Side-chain changes in a minibinder against a DUF4325 protein

The target is a DUF4325 domain-containing protein from Gammaproteobacteria.

Target sequence: MSNKTIVLQEYCKYMYGRYRSDGDHSAQAFREDVLIPEIEQNGTVTVDITMDYGLASSCLEEAFGGLVRQTEWDADEVLNRVNIVSEDYGSVNSAITFIKGAKK

Starting binder sequence: NDDDDDEENKLIIKLTKELAKLLIKKKKEAEEISEATRNDIRNIRRIVKRAKKHPKEALKVLLVFFQ

In silico complex, binder last:
């Protein structure tokens, strides 16, 4: 089984908002430019979301809830393909909650 | 000038702390106590801790929460 590890701290020092219009390293940009392509290429990914500044709930929702909204994958498929890890378990729980709560 | 930079940085740290207090108050008043609210309050406090070393950067990151 193929798997890729994505380290969010290597993508950006901190995440600027939900959408590309908010800044250079938005949750939308990460989801579209890194996360979706890596899932499609590798089947599954591990995403380490440990960040020195943490992640705003809006960013977590857009990056991970956005997977459900913007792809053919439902919440169960996203959770099967995306293994979210962090030194901050609260952020992991939030991301999982946002995936489960997202609606197409 | 190092002294002017130090005074500017002290002012930025103070502003960051005051804005963080306001944001936490608004989050508690405007939203139900939720995982998202707890996550954001935790991160706001983390940003304030980092302002001592990186005051301009911390202020920029804190402003994301006003959006």
């Amino acid at each position: 089984m193929s798997n890729k590890t994505i380290v969010l701290q290597e993508y950006c020092k901190y995440m600027y908002g939900r959408y590309r219009s908010d800044g250079d390293h938005s949750a939308q940009a990460f989801r579209e430019d890194v996360l979706i392509p890596e899932i499609e290429q590798n089947g599954t990914v591990t995403v380490d979301i440990t960040m020195d500044y943490g992640l705003a709930s809006s960013c977590l929702e857009e990056a991970f809830g956005g997977l459900v909204r913007q792809t053919e994958w439902d919440a169960d498929e996203v959770l099967n393909r995306v293994n979210i890890v962090s030194e901050d378990y609260g952020s992991v729980n939030s991301a999982i909650t946002f995936i489960k709560g997202a609606k197409k | 000038n190092d002294d002017d930079d130090d005074e500017e940085n002290k002012l930025i740290i103070k502003l960051t702390k005051e804005l963080a207090k306001l944001l936490i108050k608004k989050k508690k008043e405007a939203e139900e106590i939720s995982e998202a609210t707890r996550n954001d309050i935790r991160n706001i406090r983390r940003i304030v801790k980092r302002a001592k070393k990186h005051p301009k950067e911390a202020l920029k990151v804190l402003l994301v929460f006003f959006q």

Every structure and binding change described here is a computer prediction, not an experimental observation.

Variant 1. Let's talk about p.Arg50Leu. It is predicted to help binding. The starting binder cannot be placed reliably on the target, but this variant can, with Leu50 in its second helix resting against target Tyr53. A compact hydrophobic side chain probably suits that aromatic ring better than a long, charged one. This becomes the working design.

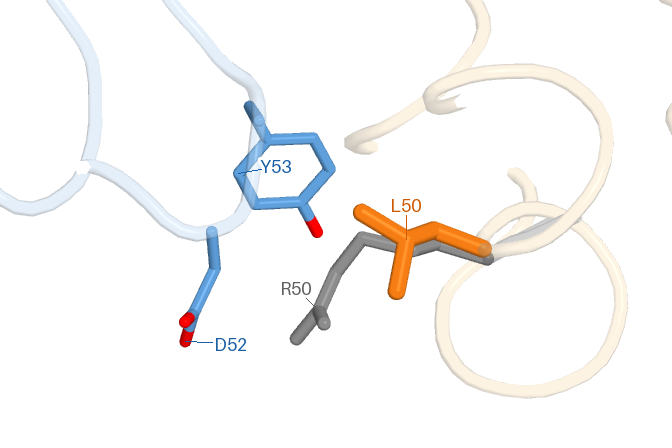
Binder p.Arg50Leu beside target Asp52 and Tyr53, with the old side chain gray, the new one orange and the target's residues blue. Each close-up shows one of several predicted models, with close polar atoms joined by dashes; the discussion ignores those that don't recur across predictions.

Variant 2. If p.Glu35Gln is engineered into the working design, the target is expected to find it a looser partner. Binder Glu35, in helix 2, lies against target Ser94 and hydrogen-bonds to it; with glutamine, the docking becomes uncertain. Glutamine can also form hydrogen bonds, so the lost charge may matter, though the contacts do not show why. Glu35 stays.

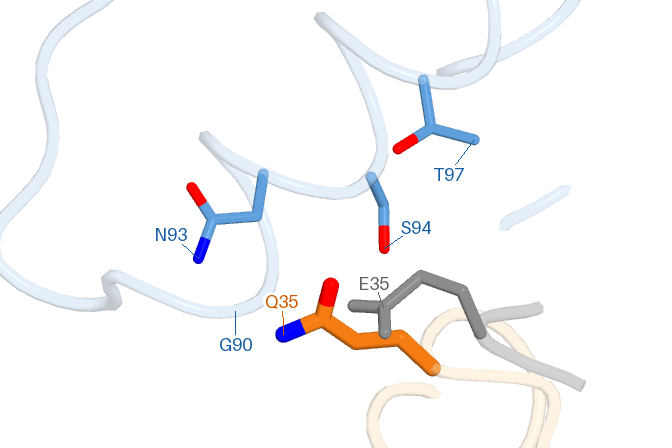
Binder p.Glu35Gln with target Gly90, Asn93, Ser94 and Thr97.

Variant 3. A look at p.Leu50Tyr + p.Val64Ala gives a prediction of reduced binding. In the working design, Leu50 meets target Tyr53, and Val64 in helix 3 meets target Tyr16. The variant has no dependable placement. Tyrosine may be too bulky or alanine too small, but the effects cannot be separated, and both changes are dropped.

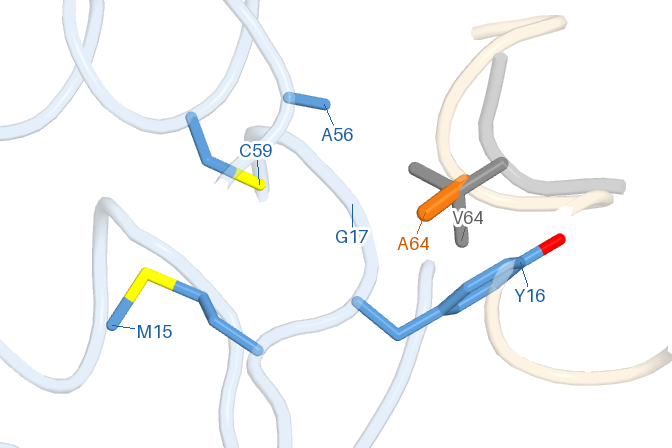
Binder p.Val64Ala with target Met15, Tyr16, Gly17, Ala56 and Cys59.

Variant 4. Quick pass on p.Leu50His: it seems to hurt predicted binding. Replacing the leucine that leans on target Tyr53 leaves the complex poorly defined. Arginine, tyrosine and histidine at binder position 50 have all accompanied uncertain docking, which suggests a preference for an aliphatic side chain. Leu50 stays.

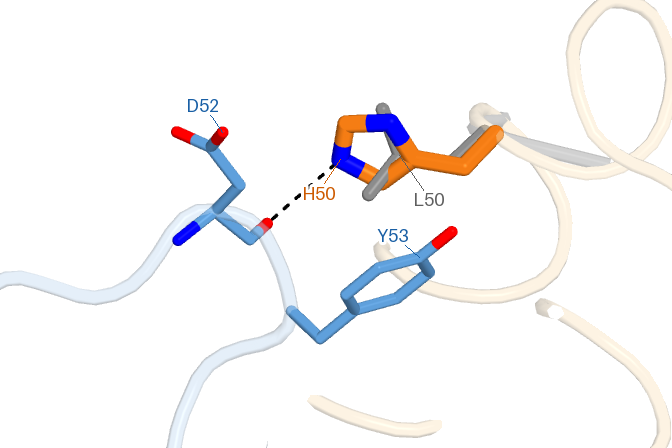
Binder p.Leu50His beside target Asp52 and Tyr53.

Variant 5. Carrying p.Asp4Pro + p.Arg42Lys, the binder is predicted to bind far better than the working design. Its loop position 4 has no lasting target contact before or after. In helix 2, Lys42 keeps arginine's salt bridge to target Asp88 but gives up its packing against target Gly90. Binder Asn39 now packs there, trading a hydrogen bond to the target's Leu55 backbone for bonds to its Gly90 backbone and Ser94, while binder Glu35 leaves that serine. The smaller lysine may make room for Asn39, but neither change is tested alone. Both are carried forward.

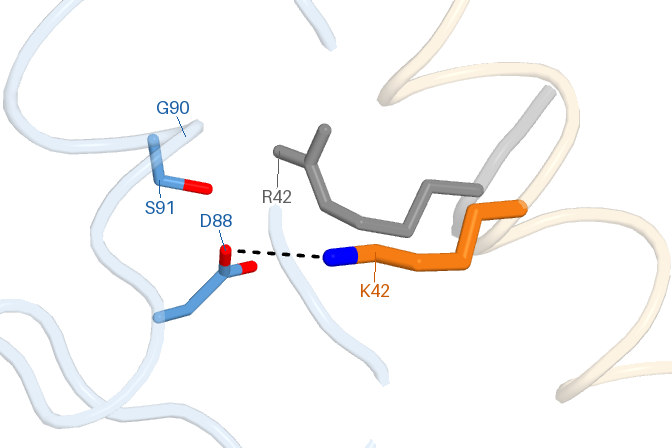
Binder p.Arg42Lys with target Asp88, Gly90 and Ser91.

Variant 6. Let's talk about p.Ala58Ser. It helps binding in the model. Binder Ala58, in helix 3, has no consistent contact with the target, whereas serine just grazes target Tyr53. A small hydroxyl group could suit the polar tip of that tyrosine, although so light a touch is a thin explanation. Ser58 joins the working design.

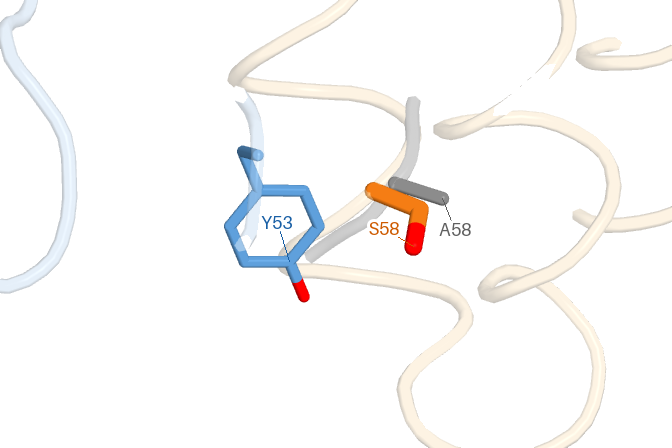
Binder p.Ala58Ser beside target Tyr53.

Variant 7. If p.Ala36Glu is introduced, the target is predicted to hold the binder more loosely. Binder Ala36, in helix 2, sits against target Phe98; glutamate keeps that contact and also reaches target Ser94. Elsewhere, binder Ile47 and Ser58 engage target Tyr53 and binder Val61 reaches target Tyr16, while binder Glu57 releases target Lys13 and Tyr53. The likely cost is pressing a carboxylate, which prefers water, against a nonpolar ring. Ala36 stays.

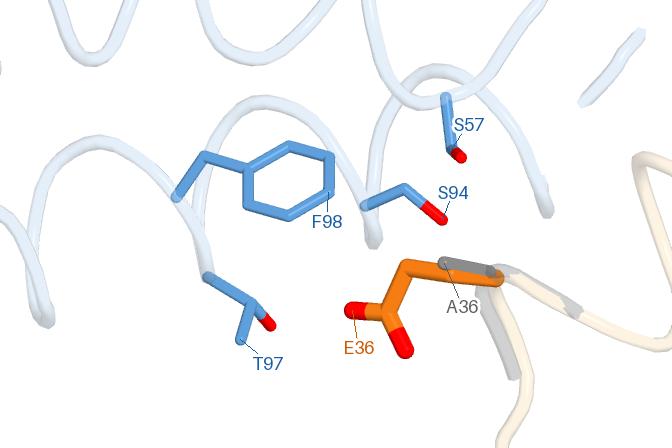
Binder p.Ala36Glu with target Ser57, Ser94, Thr97 and Phe98.

Variant 8. For p.Ala30Glu + p.His54Lys, the predicted call is essentially no effect on binding. Both positions lie in binder loops. Position 30 makes no sustained contact either way, and Lys54 brushes target Tyr53 much as histidine does. Binder Gln67 loses its hydrogen bond to target Asp22 without an evident net cost. The working design is unchanged.

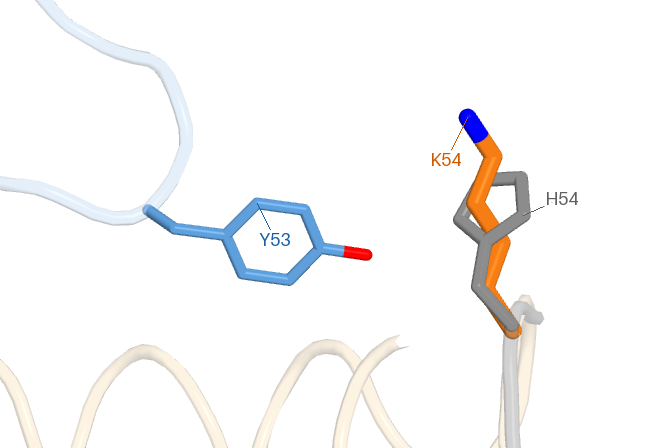
Binder p.His54Lys beside target Tyr53.

Variant 9. Quick pass on p.Asn43Gln: it seems to hurt modelled binding badly. Binder Asn43, in helix 2, nestles against target Gly54 and hydrogen-bonds to the target's Leu55 backbone. Glutamine keeps that bond and adds another to target Asp88, but loses the close packing. Binder Asn39 swaps its bonds to target Gly90 and Ser94 for Ser91, and binder Arg46 turns from the target's Asp52 backbone to Asp88. An extra methylene apparently disturbs a closely fitted polar network. Asn43 stays.

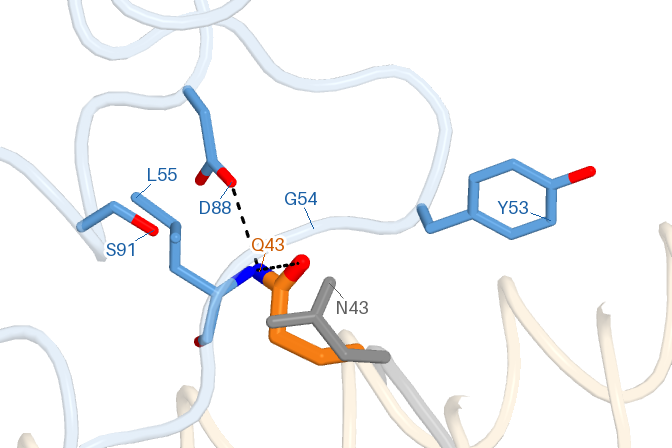
Binder p.Asn43Gln with target Tyr53, Gly54, Leu55, Asp88 and Ser91.

Variant 10. Carrying p.Asn39Gln + p.Val61Leu + p.Phe65Met, the binder is expected to bind far worse than the working design. Its residue 39 abandons target Gly90 and Ser94 for Asp88. In helix 3, residue 61 keeps target Tyr14 but exchanges Tyr53 for Tyr16, and residue 65 still touches target Ala56. Binder Arg46 again switches from target Asp52 to Asp88. The resemblance to variant 9 suggests a disturbed polar network, though no single change can be blamed. None is kept.

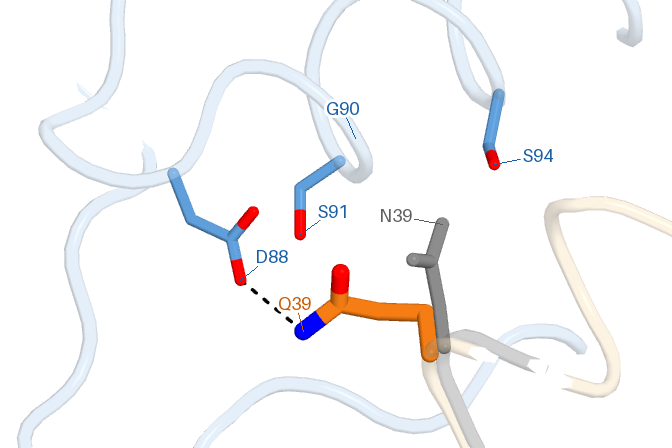
Binder p.Asn39Gln with target Asp88, Gly90, Ser91 and Ser94.

Variant 11. Let's talk about p.Phe65Ile. It is predicted to hurt binding severely. Binder Phe65 rests on target Ala56, and with isoleucine no convincing complex emerges. Both side chains are hydrophobic, so shape probably matters: a shorter, branched group may not cover the surface that a flat ring does. Phe65 stays.

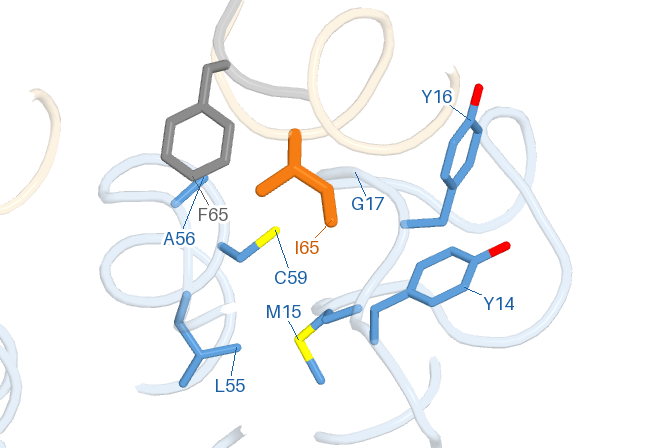
Binder p.Phe65Ile, overlaid on the working design's pose, with target residues including Tyr16, Leu55 and Ala56.

Variant 12. If p.Lys28Glu + p.Ala30Glu + p.Ser34Thr is engineered in, the target is expected to find the binder a tighter partner. These positions, in helix 1 and the following loop, make no regular target contact before or after. Elsewhere, binder Ile47 packs against target Tyr53, binder Ser58 hydrogen-bonds to it, and binder Val61 gains target Tyr16, while binder Glu57 lets go of target Lys13 and Tyr53. The same rearrangement accompanies a predicted loss in variant 7, so it does not by itself explain the gain. All three changes are carried forward, with none individually credited.

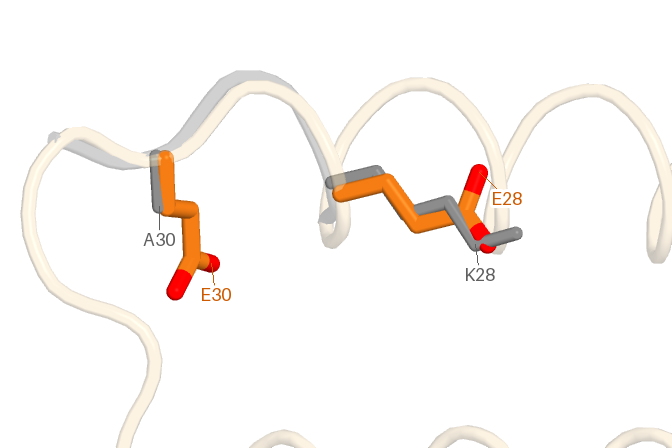
Binder p.Lys28Glu + p.Ala30Glu, with no target residue near enough to draw.

Variant 13. A look at p.Ala36Glu in this new background gives a prediction of sharply reduced binding. Glutamate again adds target Ser94 to alanine's contact with target Phe98, this time without other contacts shifting. That strengthens the inference that a larger, charged group is itself unwelcome here. Ala36 is retained.

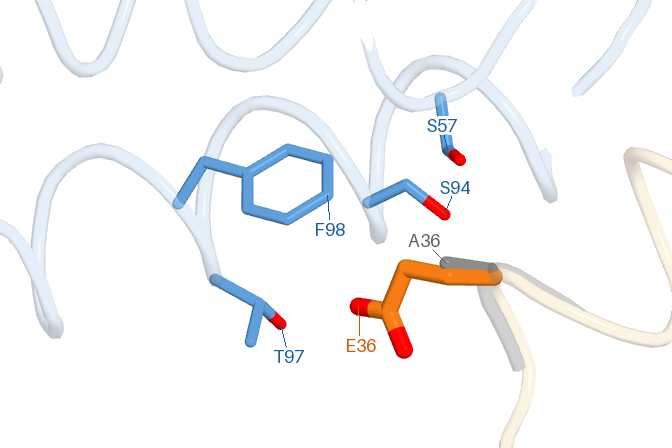
Binder p.Ala36Glu among target Ser57, Ser94, Thr97 and Phe98.

Variant 14. Quick pass on p.Ala36Ser + p.His54Tyr: the pair seems to hurt computed binding. Binder Ser36 still meets target Phe98, while binder Tyr54 skims target Tyr53 and loses histidine's faint touch on target Tyr14. Binder Glu57 regains its earlier partners, but binder Ile47, Val61 and Val64 lose target Tyr53, Tyr16 and Gly17, respectively. Lost packing or added polarity beside the phenylalanine could be responsible. Neither change is kept.

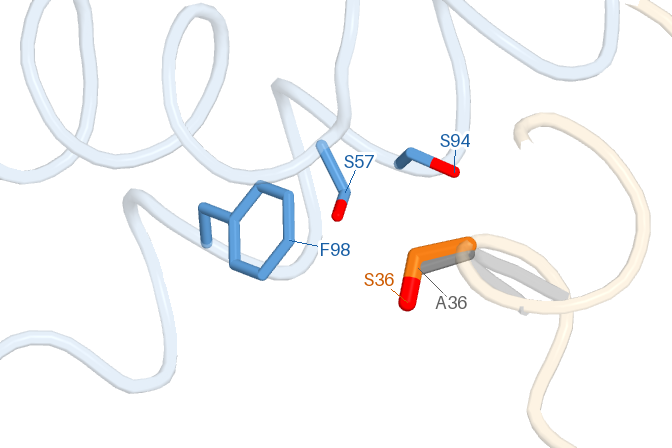
Binder p.Ala36Ser with target Ser57, Ser94 and Phe98.

Variant 15. Carrying p.His54Lys alone, the binder is predicted to bind worse than the working design. Histidine lightly touches target Tyr14 and Tyr53, whereas lysine brings its positive charge near target Lys13. Binder Glu57 recovers its salt bridge to Lys13, but binder Val61 loses target Tyr16, and binder Val64 loses target Gly17 and Ala56. Repulsion and looser packing are plausible causes, and neither appears in the neutral variant 8. His54 stays.

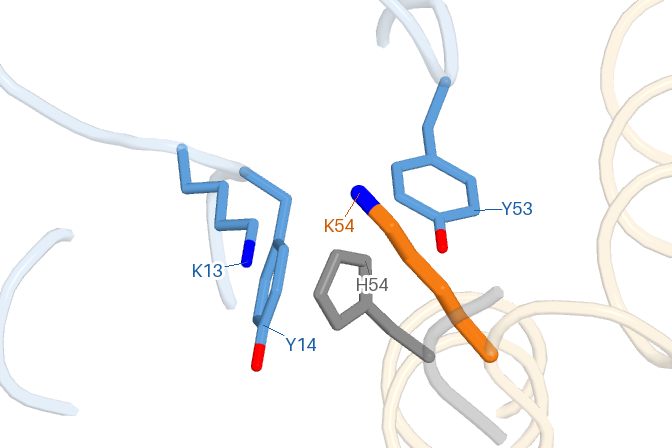
Binder p.His54Lys with target Lys13, Tyr14 and Tyr53.

Variant 16. Let's talk about p.Glu57Ser. It leaves predicted binding about the same. Either side chain at this helix 3 position lies against target Tyr14. The glutamate has no salt bridge to target Lys13 in the working design, so its charge probably contributes little. The change is not adopted.

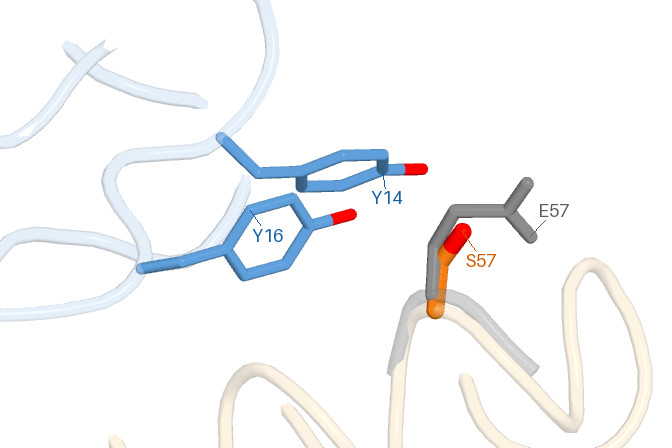
Binder p.Glu57Ser beside target Tyr14 and Tyr16.

Variant 17. If p.Asp40Val is built in, the target is predicted to find the binder a far looser partner. Binder Asp40, in helix 2, sits against target Ser57 and hydrogen-bonds to its backbone and side chain. Valine's side chain cannot make such bonds, which likely explains why the variant has no reliable docking. Asp40 stays.

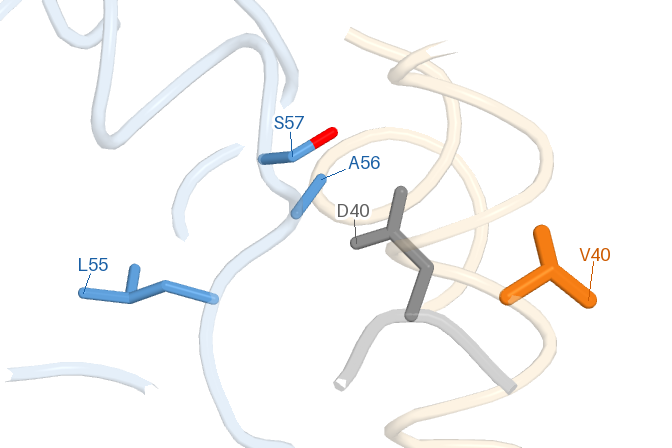
Binder p.Asp40Val, overlaid on the working design's pose, with target Leu55, Ala56 and Ser57.

Variant 18. For p.Phe65Tyr, the predicted call is roughly unchanged binding. Tyrosine preserves the ring's contact with target Ala56, although binder Val64 slips off that residue. Set beside the isoleucine result, this suggests that the aromatic ring matters and an added hydroxyl is tolerated. The working design keeps Phe65.

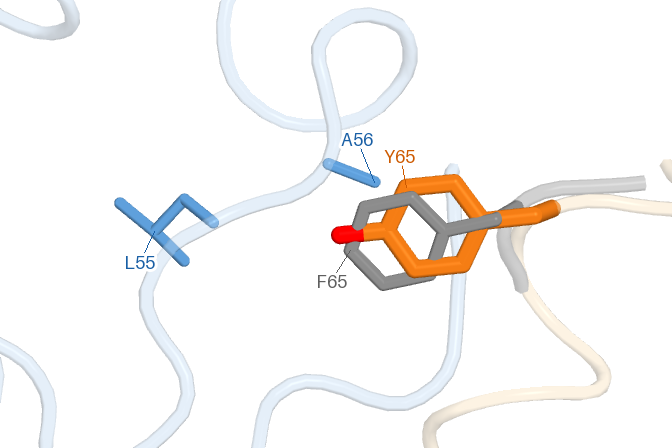
Binder p.Phe65Tyr beside target Leu55 and Ala56.

Variant 19. Quick pass on p.Asn39Val + p.Asp40His + p.Val64Leu: the combination seems to hurt predicted binding greatly. The binder shifts on the target. Its residue 39 loses target Gly90 and Ser94 and only grazes Leu55 and Ser57, while its residue 40 loses any lasting contact. Binder Leu64 packs against target Tyr14 and Tyr16, with a backbone hydrogen bond to the latter, but leaves Gly17 and Ala56. Losing helix 2's hydrogen bonds probably outweighs the new contacts, though the changes are not isolated. All are dropped.

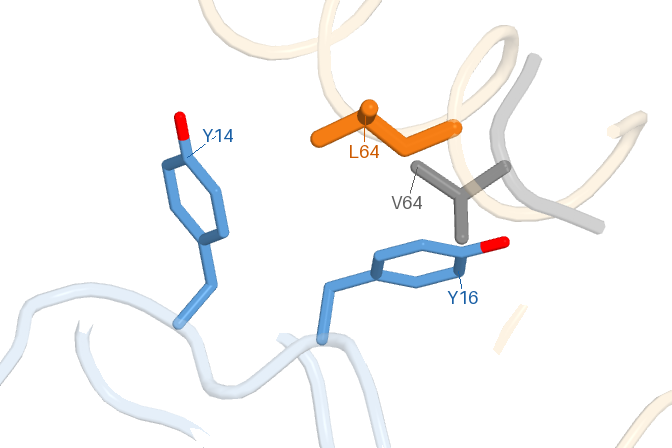
Binder p.Val64Leu with target Tyr14 and Tyr16, the earlier binder overlaid on the new pose.

The best design overall is variant 12, which is predicted to bind far better than the start and has a confidently modelled interface. It carries p.Asp4Pro + p.Lys28Glu + p.Ala30Glu + p.Ser34Thr + p.Arg42Lys + p.Arg50Leu + p.Ala58Ser.

Final binder sequence: NDDPDDEENKLIIKLTKELAKLLIKKKEEEEEITEATRNDIKNIRRIVKLAKKHPKESLKVLLVFFQ

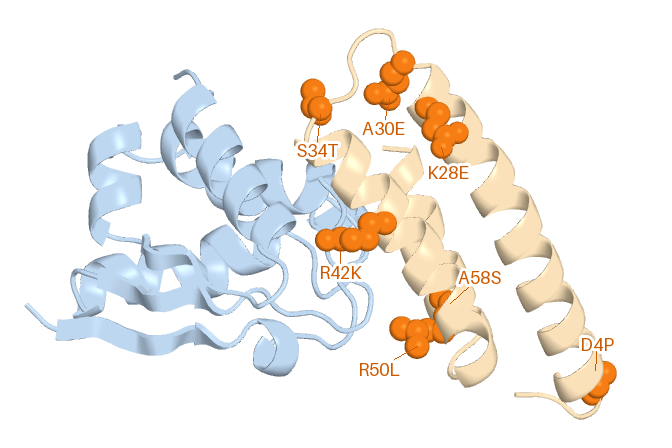
The whole final complex, with the target pale blue, the binder pale orange and side chains that differ from the start shown as orange spheres.

Against this target, the predictions favor closely fitted polar side chains along binder helix 2: Asn39 for target Gly90 and Ser94, Asp40 for target Ser57, and Asn43 for target Gly54 and Leu55. Around them, binder Glu35 bonds to target Asn93, binder Lys42 pairs with target Asp88, and binder Arg46 reaches the target's Asp52 backbone.

For the target's aromatic and nonpolar surfaces, they favor a small alanine at binder position 36 against target Phe98, and binder Leu50, Ile47 and Ser58 around target Tyr53. Binder Val61 and Val64 together cover target Tyr14 and Tyr16, and either phenylalanine or tyrosine at binder position 65 suits target Ala56. Binder position 57 does not appear to need its charge.

The predictions disfavor lengthening binder Asn43, removing the carboxylate at binder position 35 or 40, replacing binder Leu50 with a polar residue, and exchanging the ring at binder position 65 for isoleucine. They also argue against placing a negative charge on target Phe98 or a positive one close to target Lys13.